The starting design was a 126-residue nanobody set against a T9SS type A sorting domain-containing protein from Flavobacteriaceae, possibly just one domain of that protein.

Target: MHPNPAINFLQISGLIETQDYKIYNSLGKEVKNGSISNQEKINIQNLTKGIYFLNFANGSTFKFLKE

Starting nanobody: DVQLVESGGGLVQAGGSLRVSCAASGRTFRIHAEGWFRQAPGKEREFVAAIMLSDGSTYYADSVKGRFTISRDSAKNTVYLQMNSLKPEDTAVYYCAALVVRRDPSENRINLTFYWGQGTQVTVSS

Here is the predicted structure of the unmutated complex.
């Protein structure tokens, strides 16, 4: 049986400039921050399982599930 | 791929209203969210508004809350930004954006790709 591999990275494409980002857990606590440029990855390996929100400094928001 | 085309920009007097439109084409079924950003000369592109296609939730930058409304016509694959009570500081090129999300378990990652339109100029005169 091929296991579902753990998602350890968010890869971001289509950025026109470096963006600051923050990741929040389901309780609204910031658990990670940094800067990301086009084609770079955010390492989420250390996040526990659960629902998270990725916010960019430009205001964009993406909800994701860490399994 | 997704292609986005903005329209509806123009010159408007302060206090006035304007609606800009963004027509999406291509693999539009992959779009997770659509939104608007703007860029004034010499400034970085900034977020204005977004709508999540899954549930219709909307998000706004603080500078436009109460004045701008984002909406979507799914039959036309078109997103609108209704801009009311316009101020000179709203002058910018307005860009439509779409966020496409793809899970890639073979690479242990989620890919987030932004697609952008060419922009439409909005000019607010005093």
């Amino acid at each position: 049986m091929h296991p579902n591999p753990a998602i350890n990275f968010l890869q971001i494409s289509g950025l026109i400039e470096t963006q600051d980002y923050k990741i929040y857990n389901s309780l609204g606590k910031e658990v990670k921050n940094g800067s990301i440029s086009n084609q770079e990855k955010i390492n989420i390996q250390n996040l526990t399982k659960g629902i998270y929100f990725l916010n960019f400094a430009n205001g964009s928001t993406f909800k994701f599930l860490k399994e | 791929d997704v292609q986005l085309v903005e329209s509806g920009g123009g010159l408007v007097q302060a206090g006035g209203s304007l609606r800009v439109s963004c027509a999406a084409s291509g693999r539009t079924f992959r779009i997770h969210a659509e939104g608007w950003f703007r860029q004034a000369p010499g400034k970085e592109r900034e977020f204005v508004a977004a709508i999540m296609l899954s549930d219709g939730s909307t998000y706004y930058a603080d500078s436009v809350k109460g004045r701008f409304t984002i909406s979507r016509d799914s039959a036309k694959n078109t997103v609108y930004l209704q801009m009311n009570s316009l101020k000179p500081e709203d002058t910018a090129v307005y860009y439509c954006a779409a966020l496409v999300v793809r899970r890639d378990p073979s690479e242990n990652r989620i890919n987030l790709t932004f697609y952008w339109g060419q922009g439409t100029q909005v000019t607010v005169s005093s």

Positions are numbered sequentially along each chain, without an antibody numbering scheme, and residues are the binder's unless assigned to the target. Every structure and every effect on binding described here came from a prediction model's assessment of the interface, and none was measured.

The binder's CDR3 lay alongside a target strand, with N108, I110, L112 and F114 forming backbone hydrogen bonds to the target's N8, F9, Q11 and S13, as neighbouring strands do in a β-sheet. The target's F62 was surrounded by H32 from CDR1 and by L99, V101, I110 and L112 from CDR3. From the framework, F37 and F47 rested against the target's N58, and W116 hydrogen-bonded to the backbone of its G14. Each step altered the working design, meaning the best one found up to then.

## Step 1: positions 99, 101, 105 and 114

The first variant was L99→R + V101→K + P105→R + F114→Y. L99 and V101 had touched the target's F62, P105 its P5, and F114 its G14, L15, F56 and S60. The variant was predicted to bind far more weakly and was dropped. The model could not place it reliably. Two positive charges beside a nonpolar ring may have been costly, but no single change could be blamed.

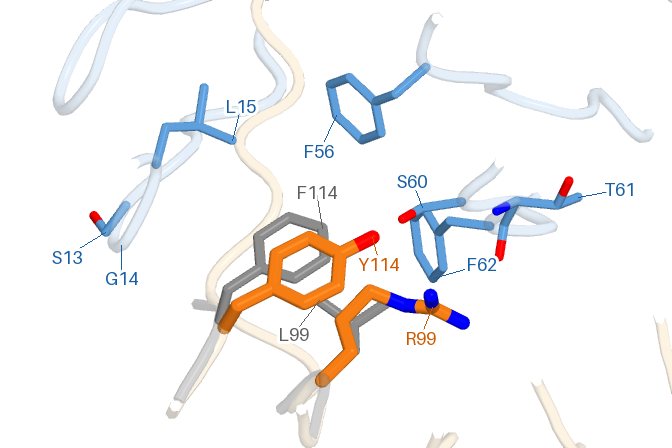
F114→Y and L99→R, with the variant overlaid on the earlier pose near the target's F56 and F62, showing old side chains in gray, new ones in orange and target residues in blue. Only one of the repeated predictions is pictured each time, with dashes for its possible hydrogen bonds; only those that persist from model to model count as bonds in the text.

## Step 2: positions 33 and 109

Next came A33→S + R109→V. A33, in CDR1, had no lasting contact. R109 lay against the target's F9 and Q11, hydrogen-bonded to the latter, and sat near its positively charged K41. The pair was predicted to bind more tightly and became the working design. V109 touched the target's F9, L10 and Q11, while S33 made no steady contact. Valine suits a β-strand and removed the like-charge pairing, which plausibly outweighed the lost hydrogen bond, although a contribution from S33 could not be excluded.

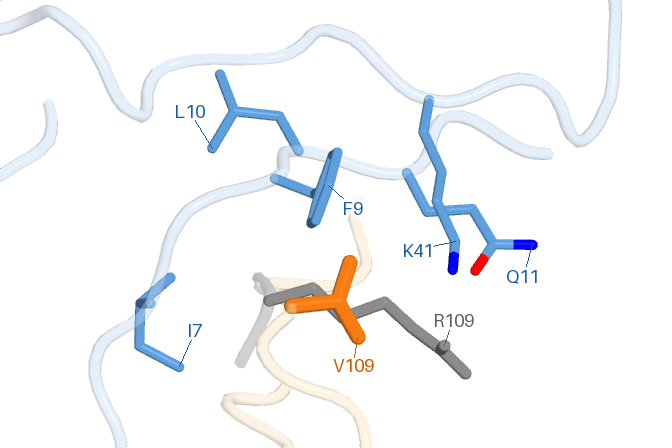
R109→V beside the target's F9, L10, Q11 and K41.

## Step 3: position 109

V109→W put the largest side chain where valine had met the target's F9, L10 and Q11. Predicted binding was weaker, so valine stayed. Tryptophan reached the target's F9 and K41 but left its L10 and Q11. Elsewhere R103 gained a contact, while P105 and L112 each lost one. A compact residue seemed to sit better against this strand than a long or bulky one.

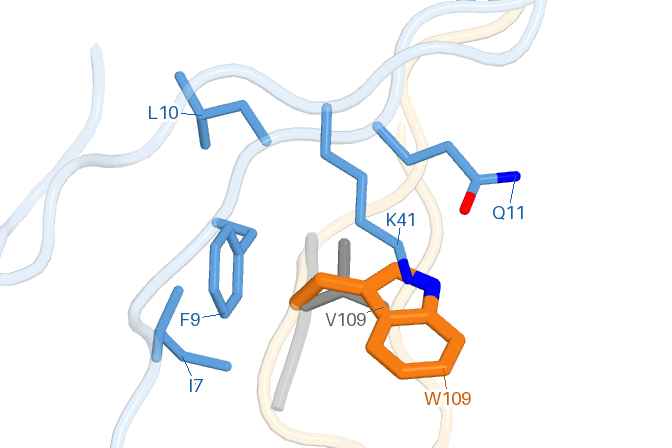
V109→W with the target's F9, L10, Q11 and K41.

## Step 4: position 114

F114→E swapped in an acid for the ring that lay on the target's G14, L15, F56 and S60. This variant was predicted to bind much more weakly and was discarded. No dependable arrangement of the complex emerged. Glutamate probably paid heavily for bringing a charge, which prefers water, into a largely nonpolar site.

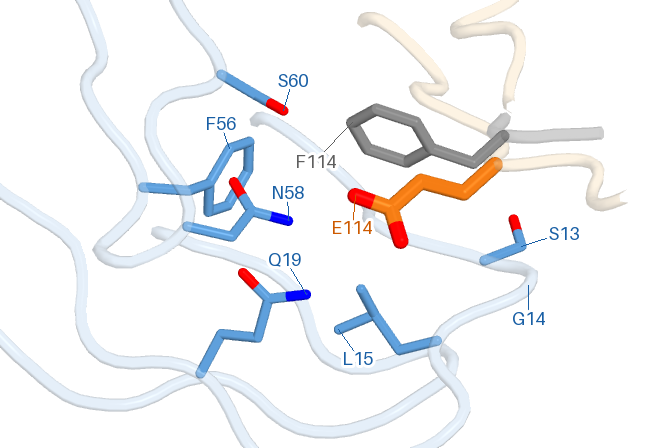
F114→E near the target's G14, L15, F56 and S60.

## Step 5: position 110

I110→Y enlarged a residue that touched the target's I7 and L10 and paired with the backbone of its F9 and Q11. The variant was predicted to bind about as tightly, and the working design kept isoleucine. Tyrosine preserved those interactions, reached the target's F62 and F64, and hydrogen-bonded to the backbone of its L65. However, V109 and L112 lost some packing. There was evidently room for a ring, but the gains and losses may have cancelled.

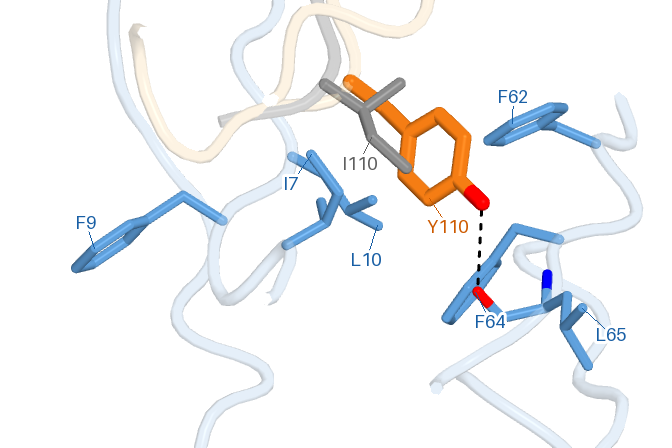
I110→Y among the target's I7, L10, F62, F64 and L65.

## Step 6: position 114

F114→H offered a smaller, polar ring in place of the phenylalanine on the target's G14, L15, F56 and S60. The model predicted weaker binding, and the change was not kept. Histidine still touched the first three and added hydrogen bonds to the target's S60 and the backbone of its S13. Those bonds apparently did not replace a larger nonpolar surface, perhaps because polar groups must give up bonds to water to form them.

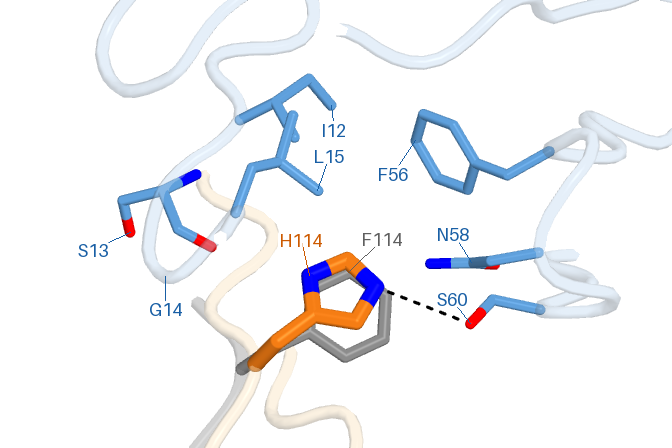
H114 in the F114→H variant, beside the target's S13, L15, F56 and S60.

## Step 7: positions 108 and 114

N108→M + F114→G altered both ends of the paired strand. N108 had packed against and hydrogen-bonded to the target's I7 and N8, while F114 covered the patch around its L15 and F56. Binding was predicted to be far weaker, and both changes were dropped. The binder's position became uncertain. Losing the whole side chain at 114 would fit the earlier results there, though methionine's part remained unknown.

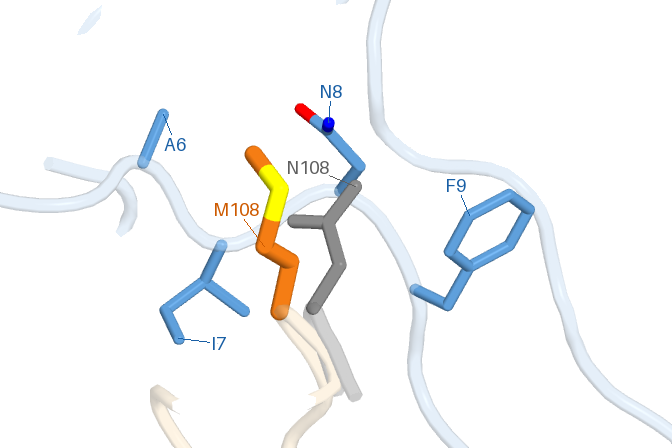
N108→M next to the target's A6, I7, N8 and F9.

## Step 8: position 114

With F114→I, the residue facing the target's G14, L15, F56 and S60 stayed nonpolar but lost its ring. It was predicted to bind more weakly, so phenylalanine remained. Isoleucine kept the backbone pairing with the target's S13 but packed only against its G14. H32 and V101 also came away from the target's F62. Hydrophobicity alone was apparently insufficient, and the site seemed to need phenylalanine's reach and flat shape too.

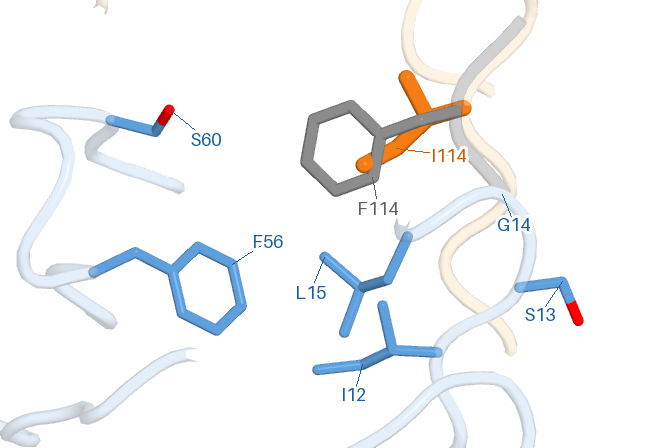
F114→I with the target's S13, G14, L15 and F56.

## Step 9: position 32

H32→Y changed the CDR1 residue resting on the target's F62. The resulting nanobody was predicted to bind more tightly and took over as the working design. Tyrosine maintained that contact and added a hydrogen bond to the backbone of the target's K63. Its greater length probably let it reach a polar partner without giving up the ring packing.

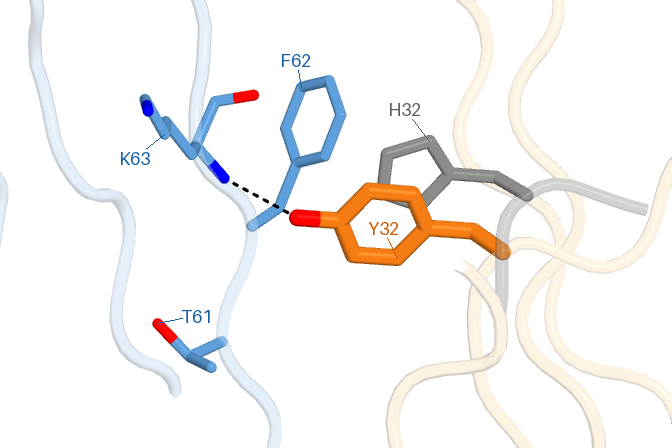
H32→Y beside the target's T61, F62 and K63.

## Step 10: positions 103, 105, 108 and 112

R103→W + P105→G + N108→H + L112→I changed four CDR3 residues. R103 had touched the target's I7, P105 grazed its P5 and I7, N108 met its A6, and L112 lay on its I12 and F62. The combination was predicted to bind far more weakly and was set aside. Yet W103, H108 and I112 retained their predecessors' contacts, and only the light touch at 105 vanished. The contacts did not explain so large a drop.

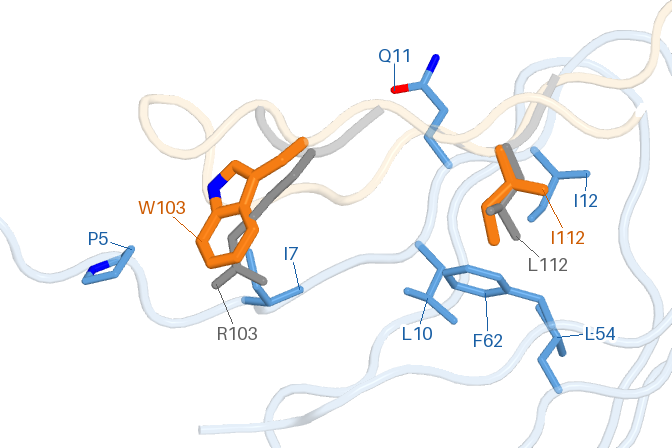
L112→I and R103→W near the target's I7, I12 and F62.

## Step 11: position 105

P105→Y replaced a proline that only brushed the target's P5 and I7. Predicted binding was essentially unchanged, and proline was retained. Tyrosine settled against the target's P5, but this peripheral contact seemed to be worth little.

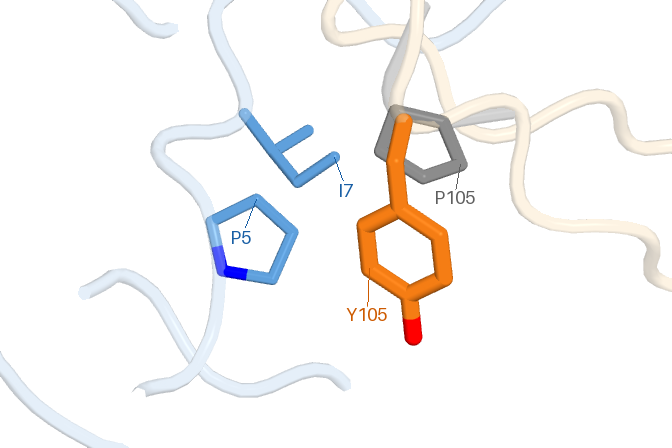
P105→Y by the target's P5 and I7.

## Step 12: positions 103 and 110

In R103→W + I110→D, the outgoing arginine had touched the target's I7, and the isoleucine its I7, L10 and F62. A much weaker interaction was predicted, and neither change was carried forward. The model found no convincing way to seat the binder. Aspartate among three hydrophobic side chains was a natural suspect, but W103 had also been in step 10's variant and could not be cleared.

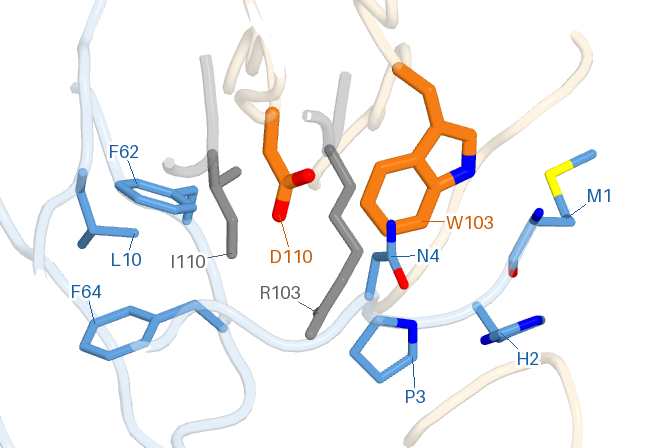
I110→D and R103→W with the target's L10, F62 and F64.

## Step 13: position 112

L112→W enlarged the leucine that lay against the target's I12 and F62 and paired with the backbone of its Q11 and S13. The variant was predicted to bind far more weakly, leaving leucine in place. Its placement on the target was unreliable. Tryptophan was probably too large for this central spot and may have kept the two strands apart.

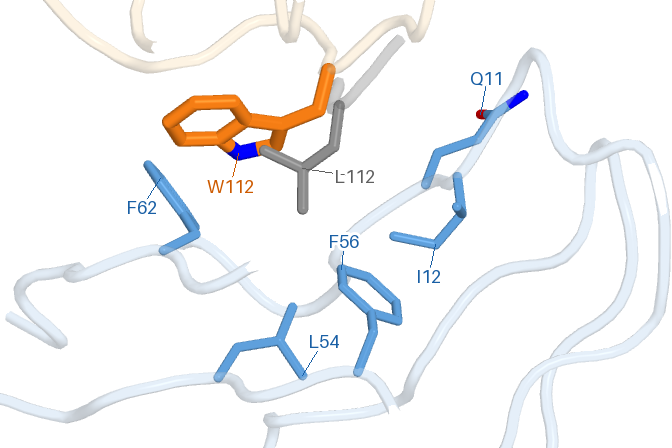
L112→W, with the variant overlaid on the earlier pose among the target's I12, L54, F56 and F62.

## Step 14: positions 29, 102, 107 and 108

This step combined F29→S + R102→Y + E107→R + N108→G. Only N108 had steady contacts, touching the target's A6 and pairing with the backbone of its N8 and F9. Tighter binding was predicted, and all four changes entered the working design. G108 kept the backbone bonds, the other three still made no lasting contact, and V109 lost its packing on the target's F9. No new contact accounted for the gain. Glycine may have eased the loop's entry into the strand, but its effect was not isolated.

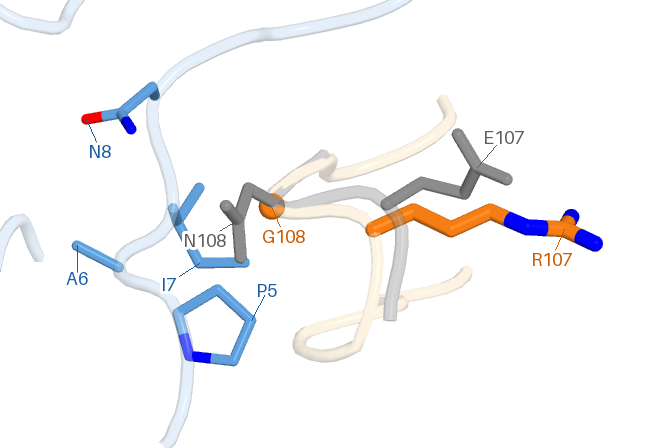
N108→G and E107→R near the target's P5, A6, I7 and N8.

## Step 15: positions 32, 101, 103 and 108

The changes here were Y32→H + V101→Y + R103→F + G108→L. Y32 and V101 had flanked the target's F62, with Y32 also bonded to the backbone of its K63. R103 had no steady partner by then, and G108 made only backbone bonds. This set was predicted to bind much more weakly and was rejected. The model gave no trustworthy complex. Reversing step 9 probably cost something, and added bulk at the other positions may have compounded it.

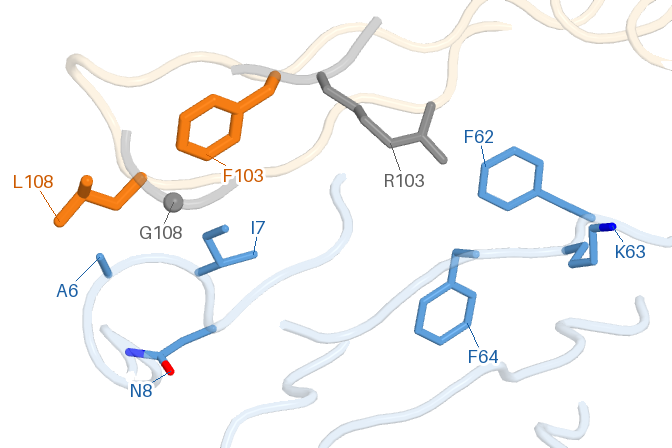
G108→L and R103→F with the target's A6, I7, N8 and F62.

## Step 16: positions 32 and 110

Y32→I + I110→V shortened two residues touching the target's F62. Y32 had also bonded to the backbone of the target's K63, and I110 met its I7 and L10. Together they were predicted to bind far more weakly, so neither was adopted. I32 still touched the target's F62 but lacked the hydrogen bond, while V110 kept all of isoleucine's partners. The missing bond and looser packing may both have contributed.

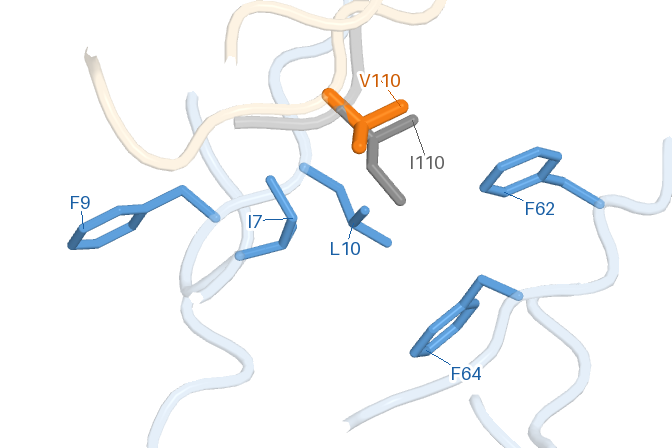
I110→V among the target's I7, L10 and F62.

## Step 17: position 106

S106→A removed the hydroxyl from a residue that just skimmed the target's P5. The variant was predicted to bind about equally well, and serine stayed. Alanine made the same faint contact, though V109 slipped off the target's Q11. The hydroxyl appeared to add little.

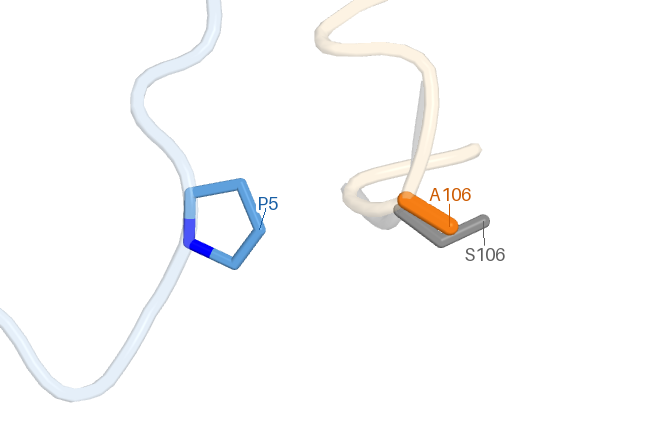
S106→A beside the target's P5.

## Step 18: positions 32, 52, 112 and 114

Y32→F + M52→K + L112→F + F114→Y involved all three CDRs. Y32 had engaged the target's F62 and K63, M52 grazed its T61, L112 touched its I12, F56 and F62, and F114 covered its G14, L15, F56 and S60. The prediction was for far weaker binding, and the working design stood. F32 lost the hydrogen bond, and K52 remained marginal. F112 reached the target's L10 and L54, but neither it nor Y114 touched the target's F56. Two enlarged neighbours may have disturbed that packing, though the blame could not be divided.

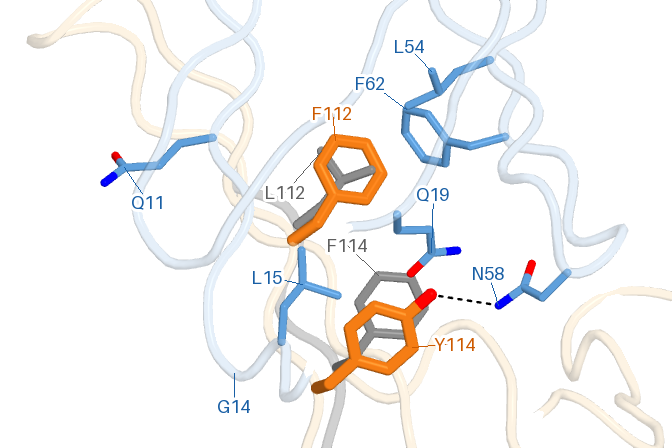
L112→F and F114→Y near the target's G14, L15, L54 and F62.

## Step 19: positions 101 and 106

V101→A + S106→A trimmed one residue on the target's F62 and another that lightly met its P5. Predicted binding stayed about level, and the changes were not kept. A101 still reached the target's F62, A106 lost its faint contact, and V109 traded the target's Q11 for its F9. Valine's full bulk seemed unnecessary at 101.

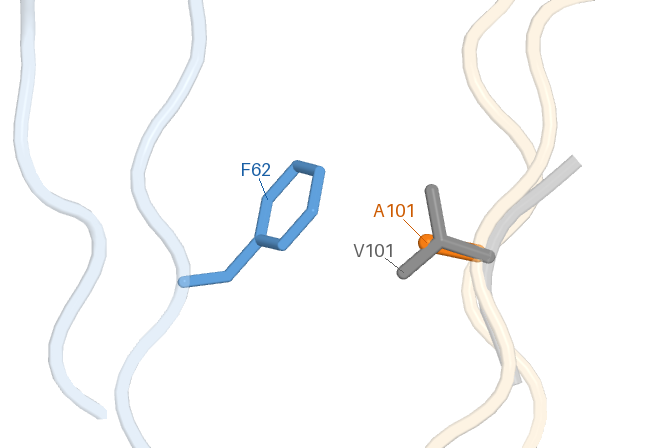
V101→A against the target's F62.

## The final design and the target's preferences

The best design was the one from step 14, carrying F29→S + H32→Y + A33→S + R102→Y + E107→R + N108→G + R109→V. It was predicted to bind far more tightly than the starting nanobody, with moderate confidence in the modelled interface.

Final nanobody: DVQLVESGGGLVQAGGSLRVSCAASGRTSRIYSEGWFRQAPGKEREFVAAIMLSDGSTYYADSVKGRFTISRDSAKNTVYLQMNSLKPEDTAVYYCAALVVYRDPSRGVINLTFYWGQGTQVTVSS

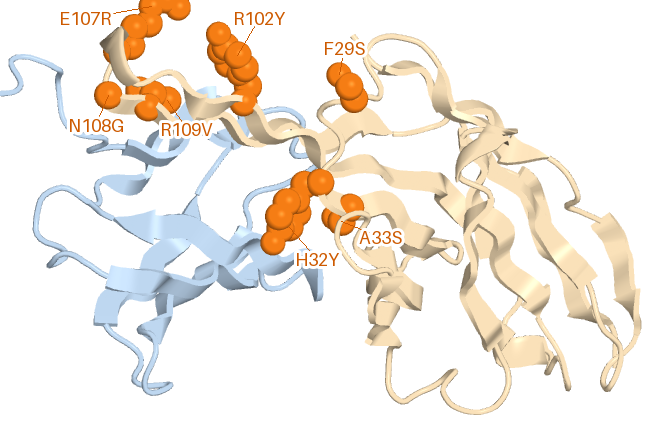
The whole final complex, with the target in pale blue, the binder in pale orange and side chains that differ from the start as orange spheres.

The predictions favored a CDR3 strand running from 108 to 114, paired with the target's backbone from N8 to S13 and supported by well-fitted nonpolar side chains. Phenylalanine at 114, against the target's L15 and F56, outperformed acidic, polar aromatic and branched replacements. Leucine suited 112, between the target's I12 and F62, while 110 accepted isoleucine or tyrosine. Compact valine was preferred at 109, near the target's K41. Outside the strand, tyrosine at 32 both packed on the target's F62 and bonded to the backbone of its K63. Glycine at 108 was favored only as part of a group, and the substitutions tried alone at 105 and 106 made little difference.

The predictions argued against tryptophan at 109 or 112 and against giving up phenylalanine at 114 or tyrosine at 32. Less certainly, since other changes came along with them, they disfavored charges at 99, 101 and 110, around the target's F62. Extra contacts or hydrogen bonds were no guarantee of tighter predicted binding, and the model favored keeping the strand pairing and its nonpolar packing intact.